The target was a TIGR00153 family protein from Chromatiaceae, of which the sequence used here may be a single domain. The site was a helical surface that mixed small and hydrophobic side chains with charged ones. The binder was a 123-residue nanobody, numbered sequentially along its chain rather than by an antibody scheme. All structures and changes in binding described here were computed, and none was measured in the lab.

Target sequence: MKSTNPIGALFGRSPFKPMQEHMRFVNDCVAQTPLLFEALIAGDPDSLETIKTTIFAWEDRANGLKHQIRLHLPRSLFMPVDRRDLLDLLDRQDAIADTAKDIASLLVQREIPVPLDLRDDLRALVLSCTAACAQAMAVIDELDELIETGFQGAEATRVEQMVEELDRRGRAADALGMALARSLFRQEDRMDPVTVIVWHQLIQWVGNLADGAEKVGDHLLPLIAR

Starting nanobody: QVQLQESGGGLVQPGGSLRLSCAASGDTSSIHEVGWYRQAPGHQRELVAVKLIYGGPDYTESVKGRFTISRDNARKMVYLQMNSLKPEDTAVYYCNADALYYYGPSLRLKKYWGQGTQVTVSS

The predicted pose of the binder on its target:
């Protein structure tokens, strides 16, 4: 019996505490992706399966919390924040975990060799994308103070700068994805065509982690702007 | 823990050049991005140049074509070559390193900063 939602407390309570917890689950999910790709590079299918199971568990926890937030979010907030904007932000956060789940699912369904020449570029892309997700979590962590200051002043400026950094990280990830794709196609004569197609899909899905992080920041901006 | 120390600042005439150096020490294995920022009096700290460990550099628009960031991985050094300096480049320049590391199941981004080095461009 859960009769009290996280936002139903008295004045001073942020409606964003459940959103922040959701983003933490999402980031814990994404945090497994560097480990997943190291297992892939090492050719260790037992570790791949274990890490995939962990990613699926975090995604499931995030999904469950999303449903609880939807059930308990008040119809009217006592702040200049539209309920619809919060639910849109929640959907953008949840999509990141869905992408991590898709990546993990692909890697356990089909063992994909990682050419020596591509390993460093792959590591760079994965780390750049997970850094973008960590930055998105840092942005979401600021929501409590942002509400307390009324979405104005130095805190709003700081959050806007953090979102600008997130956008820069997204462009950096795009550049890394393009470089990795270029390296892949230079080696295509030495690879089975289906393997090249699967690799291209994988590069796109990893890049989508950073795109997802950017979309979290983009959906936060309407909350800052009047 | 990562420690950063800048050097190479000073006074230079407009049109001149300076090379800033940044020595990194400590546990540098978690660093995925390095950069240079600057802060003029009365302004907020702004990005000048950034370089991903495995990527190409990026620059703020006002310094493109004049500044070059580079790394020497073996010596754990980051450089900023500043050419065609202008009075508006006058600022304290800070070396930055961004690290990713795990706190339990969570992945955290931590930013490290040097103490800064003064660059003054005046006749």

In the starting model, the nanobody's CDR3 lay across target N27, D28, A31 and W58, and its CDR2 reached target D120 and A124. Binder E33, D98 and K111 met a charged cluster formed by target E165, R168 and R169. Each mutant was compared with its parent, the best design up to that point.

The first mutant combined H32→L, D58→Y and L107→V, and its predicted binding showed a large loss relative to the parent. Binder H32, in CDR1, had rested on target A131 and hydrogen-bonded to R169. Binder L107, in CDR3, had covered target A31 while its backbone bonded to N27, and binder D58, in CDR2, had no lasting contact. The mutant could not be placed reliably on the target, so no single substitution could be blamed.

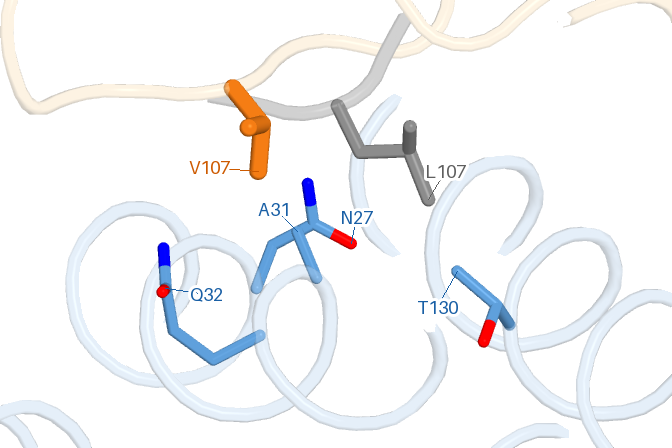
L107→V near target N27, A31, Q32 and T130, with the old side chain in gray, the new one in orange and target residues in blue. Dashes in these pictures mark polar contacts in a single prediction; the text counts only contacts that most of the models share.

With D58→Y, Y102→V and S106→R together, the modelled grip on the target was looser than before. In CDR3, Y102 had lain against target A31 and L35 and bonded to the A31 backbone, whereas valine only grazed A31 and P34. Binder S106 had hydrogen-bonded to target D28, but arginine sat near the like charge of target R24. The new Y58 merely brushed target R168 and R171. Although binder L107 gained some packing, P105 lost its hold on target D28 and W58, suggesting that the tip of the loop had been unsettled.

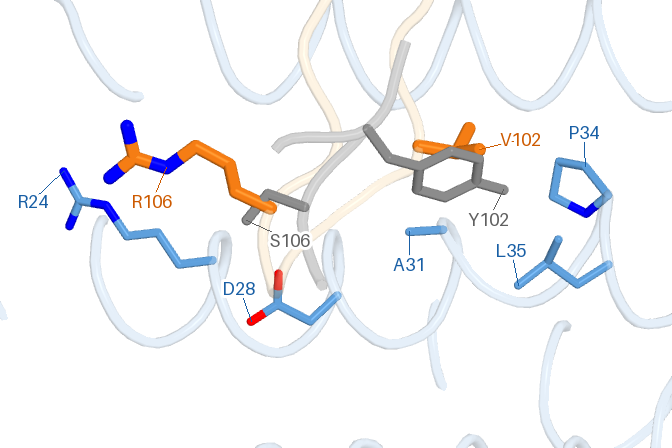
Y102→V and S106→R near target R24, D28, A31, P34 and L35.

L107→H, made alone, was predicted to be a much worse binder. The leucine had met target A31 beside its backbone bond to N27, and with histidine no dependable complex emerged. A backbone bond needs no particular side chain, so the likelier problem was a flat, polar ring fitting poorly against a small nonpolar patch.

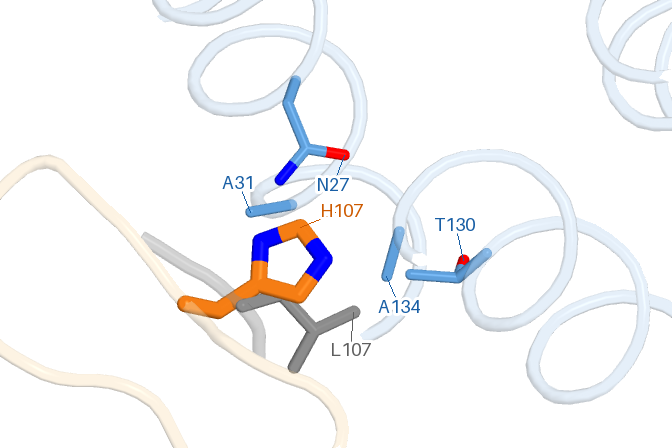
L107→H near target N27, A31, T130 and A134.

The next mutant carried L52→T, Y102→E and S106→K, and the prediction was sharply reduced binding. Binder L52, in CDR2, had been in marginal contact with target A172 and L176. The other two substitutions put charges where Y102 had met target A31 and L35 and where S106 had bonded to D28. Lysine might seem a natural partner for that aspartate, but target R24 was also close. With the binding mode left uncertain, the three effects could not be separated.

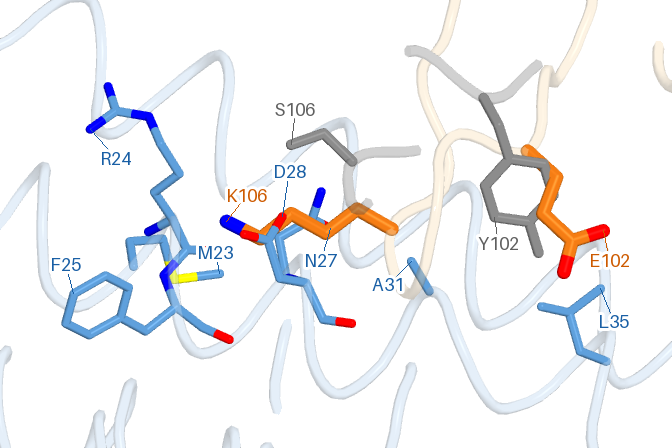
Y102→E and S106→K overlaid on the parent's pose, near target R24, N27, D28, A31 and L35.

For L107→F, the computed result was a large loss in binding relative to the parent. No trustworthy placement remained to compare with leucine's contacts at target N27 and A31. Phenylalanine kept the position hydrophobic, so hydrophobicity alone was evidently insufficient, and the size and shape of the side chain probably mattered too.

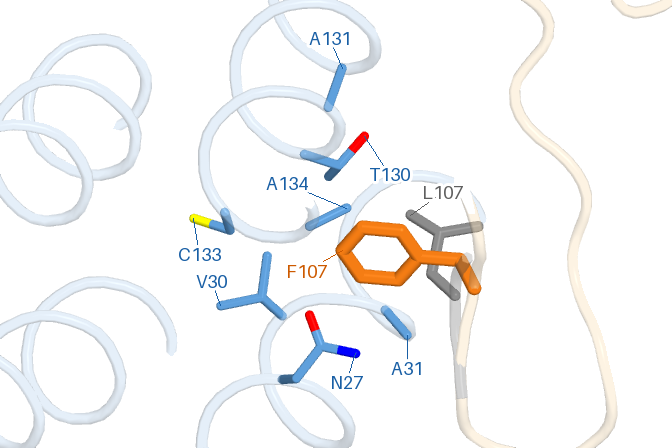
L107→F near target N27, V30, A31, T130 and A134.

The mutant with H32→F, Y102→K and K111→Y had a predicted grip far tighter than before. Binder F32 kept the contact with target A131 but gave up histidine's bond to R169, and K102 made no persistent contact in place of those of the tyrosine. In CDR3, K111 had paired with target E165 while sitting near the like charge of R169. Tyrosine instead lay against E165 and hydrogen-bonded to target Q135 and R169. Elsewhere, binder Y54 gained packing on target R123, and framework Q44 lost a bond to target Q161.

Replacing a conflicted charge with a neutral ring that could both pack and bond was a plausible source of the gain, though the three substitutions were not tested singly. All three were carried forward.

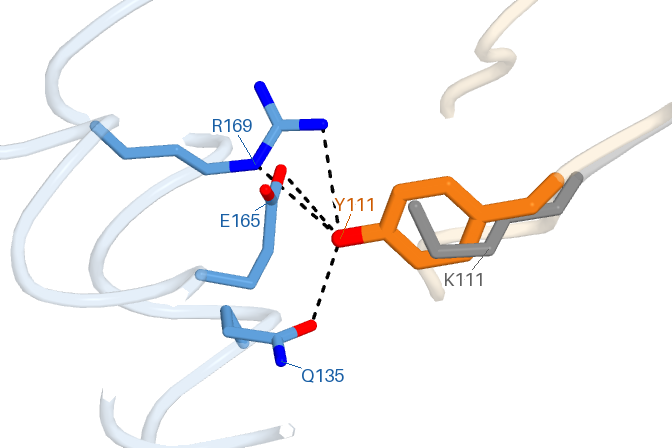
K111→Y near target Q135, E165 and R169.

Y111→N was predicted to make a far worse binder. Where tyrosine had spanned target Q135, E165 and R169, asparagine only just reached R169. It could still form hydrogen bonds in principle, so the loss suggested that the position needed tyrosine's reach and broad ring as well as a polar group.

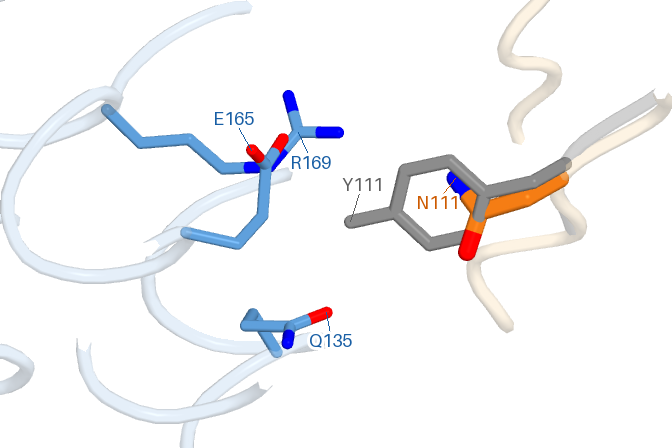
Y111→N near target Q135, E165 and R169.

For D98→N, the prediction was enhanced binding. This CDR3 aspartate had formed a salt bridge with target R169 but also lay close to the negative E165, and asparagine kept only a light touch on R169. Binder I53 gained packing on target L127, and binder R108 formed a salt bridge with target D141, while binder L52 and L109 lost packing on target L176 and R169, respectively. Relief of the repulsion, with little change in side-chain shape, may have outweighed the lost bridge. N98 was kept in the new parent.

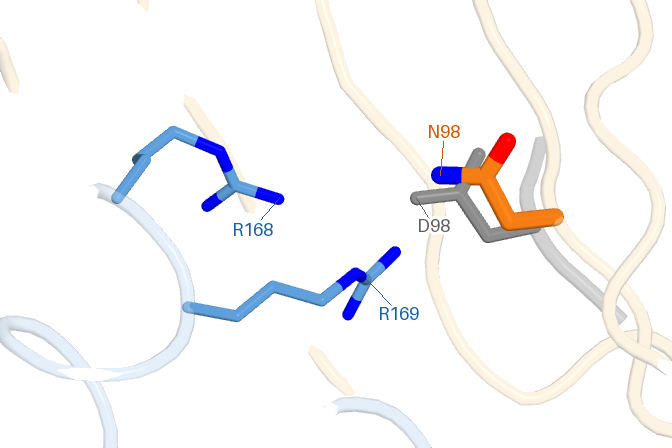
D98→N near target R168 and R169.

Binding was next examined for L107→R, and the modelled result was a heavy loss against the parent. The contacts that leucine had made at target N27 and A31 gave way to an unresolved arrangement. A long, charged side chain was presumably a poor match for the nonpolar surface around A31, consistent with the close preference for leucine suggested by the earlier mutants.

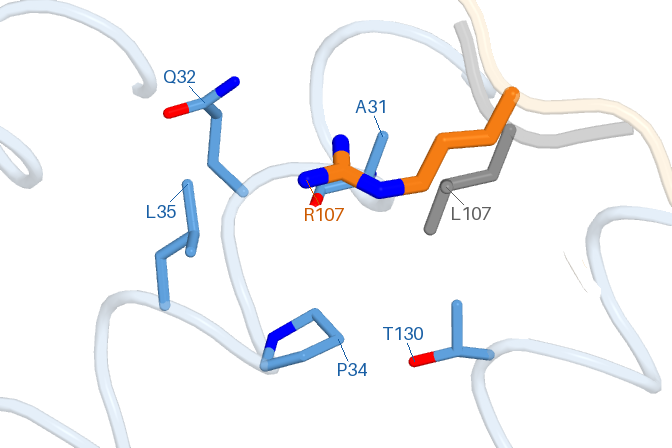
L107→R overlaid on the parent's pose, near target A31, Q32, P34, L35 and T130.

After E33→D, the computed grip was looser than before. The CDR1 glutamate had bridged both target R168 and R169. Aspartate, one methylene shorter, kept only R169 and came near the like charge of target E165. New contacts appeared elsewhere, including a salt bridge from binder D58 to target R171, but binder I53 came off target L127 and Y54 came off D120 and R123. The acid apparently needed its full length to reach both arginines while staying clear of E165.

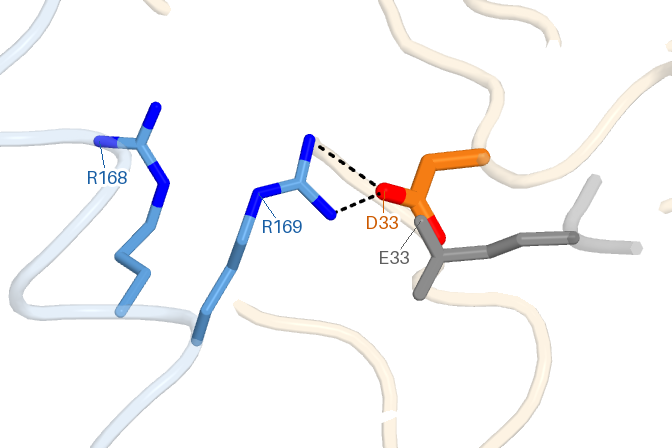
E33→D near target R168 and R169.

The combination of F32→V, Y54→R and L109→I was expected to bind much worse. Binder F32 had rested on target A131, and L109, in CDR3, on target Q135. Binder Y54 had spread over target D120, R123, A124 and L127. Arginine there would have exchanged a broad ring for a positive charge near R123, while the other two substitutions reshaped hydrophobic contacts. The model settled on no credible complex, leaving the contribution of each unknown.

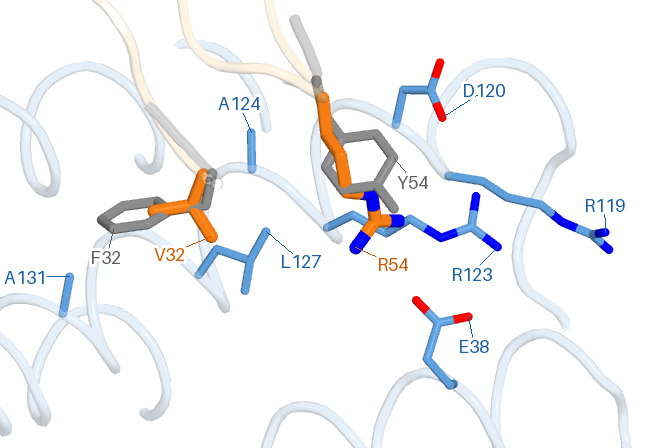
Y54→R and F32→V overlaid on the parent's pose, near target D120, R123, A124, L127 and A131.

For N98→G, the call was strongly reduced binding in the model. Asparagine had only brushed target R169, and glycine made no lasting contact, a difference too small to explain the result directly. However, binder I53 lost target L127, R108 lost D141, and Y111 lost its packing on E165. Removing the original charge was therefore not enough in itself. A side chain at position 98 may have supported the shape of CDR3, which glycine would leave more flexible.

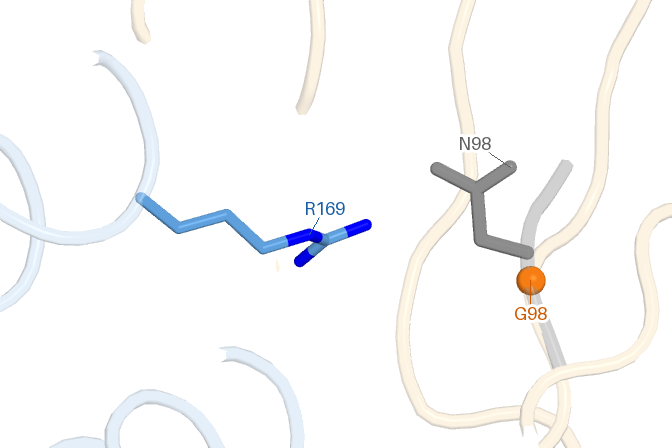
N98→G near target R169.

With L52→I, predicted binding showed a gain over the parent. Leucine had only skimmed target A124 and L176, whereas isoleucine settled against A124, L127, S128 and L176. Framework L47 also gained packing on target R168, although binder I53 lost its contact with L127. The two side chains are isomers, so branching closer to the backbone probably gave a better fit to this largely nonpolar patch. I52 was carried forward.

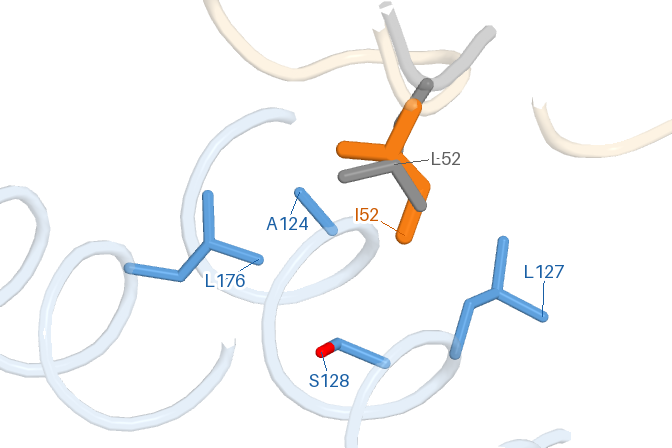
L52→I near target A124, L127, S128 and L176.

The Y111→R mutant's predicted grip was far looser than before. In this parent, tyrosine hydrogen-bonded to target E165 and R169 and also lay against E165. With arginine, the model found no convincing way to dock the binder. Arginine had the reach that asparagine lacked, but it probably restored the conflict with R169 seen for the original lysine. A neutral ring appeared to suit this mixed-charge cluster best.

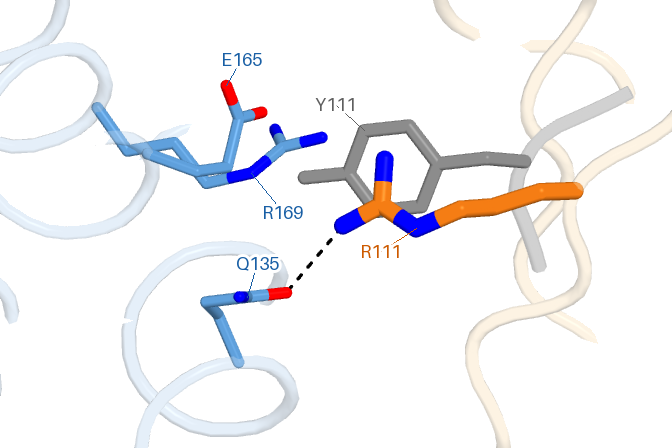
Y111→R near target Q135, E165 and R169.

G55→D was predicted to give a worse binder. This CDR2 glycine had made only faint contact with target A124. Aspartate packed against target L176 but sat near the like charge of target D121, and binder I52 lost its own contact with L176. Binder I53 regained target L127 and S106 gained a bond to target N27, yet these did not compensate. Charge repulsion and competition with I52 were both plausible causes.

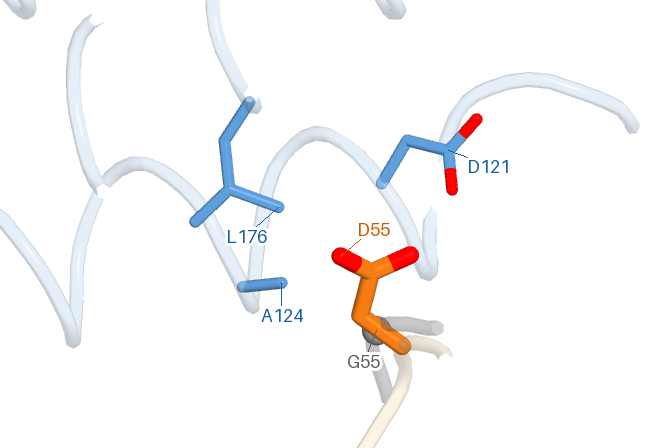
G55→D near target D121, A124 and L176.

The best design overall was the L52→I mutant, which differed from the start by H32→F, L52→I, D98→N, Y102→K and K111→Y. It was predicted to bind far better than the starting nanobody, and its interface was modelled with confidence.

Final nanobody: QVQLQESGGGLVQPGGSLRLSCAASGDTSSIFEVGWYRQAPGHQRELVAVKIIYGGPDYTESVKGRFTISRDNARKMVYLQMNSLKPEDTAVYYCNANALYKYGPSLRLKYYWGQGTQVTVSS

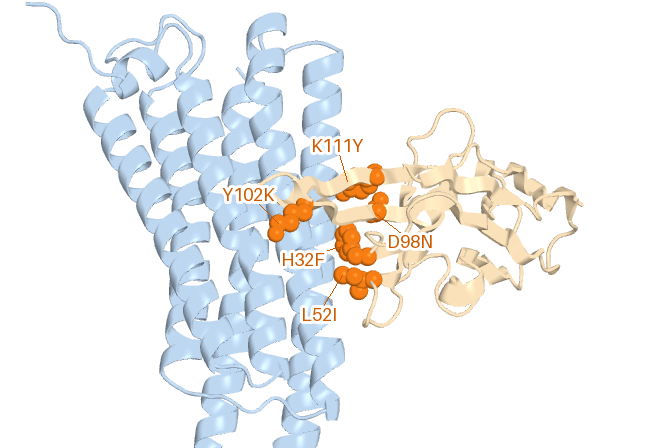
The whole final complex, with the target in pale blue, the binder in pale orange and the side chains that differ from the start as orange spheres.

At the target's E165, R168 and R169 cluster, the predictions favored a full-length glutamate at binder position 33 to reach both arginines, tyrosine at 111 to pack and hydrogen-bond, and a neutral asparagine at 98. Along target A124, L127, S128, A131 and L176, they favored closely fitted hydrophobic packing, most clearly from isoleucine at binder position 52. Binder F32, Y54 and L100 also covered this region, and L109 met target Q135 and R169, although none of these was tested alone. Near target N27, D28 and A31, leucine at binder position 107 was preferred to every replacement tried, with P105 and S106 holding D28 beside it.

The predictions disfavored aromatic or charged side chains at binder position 107, asparagine or arginine at 111, glycine at 98, a shortened acid at 33 and an acid at 55. More generally, they argued against placing a charge next to a like charge on the target, even where it could also form a salt bridge.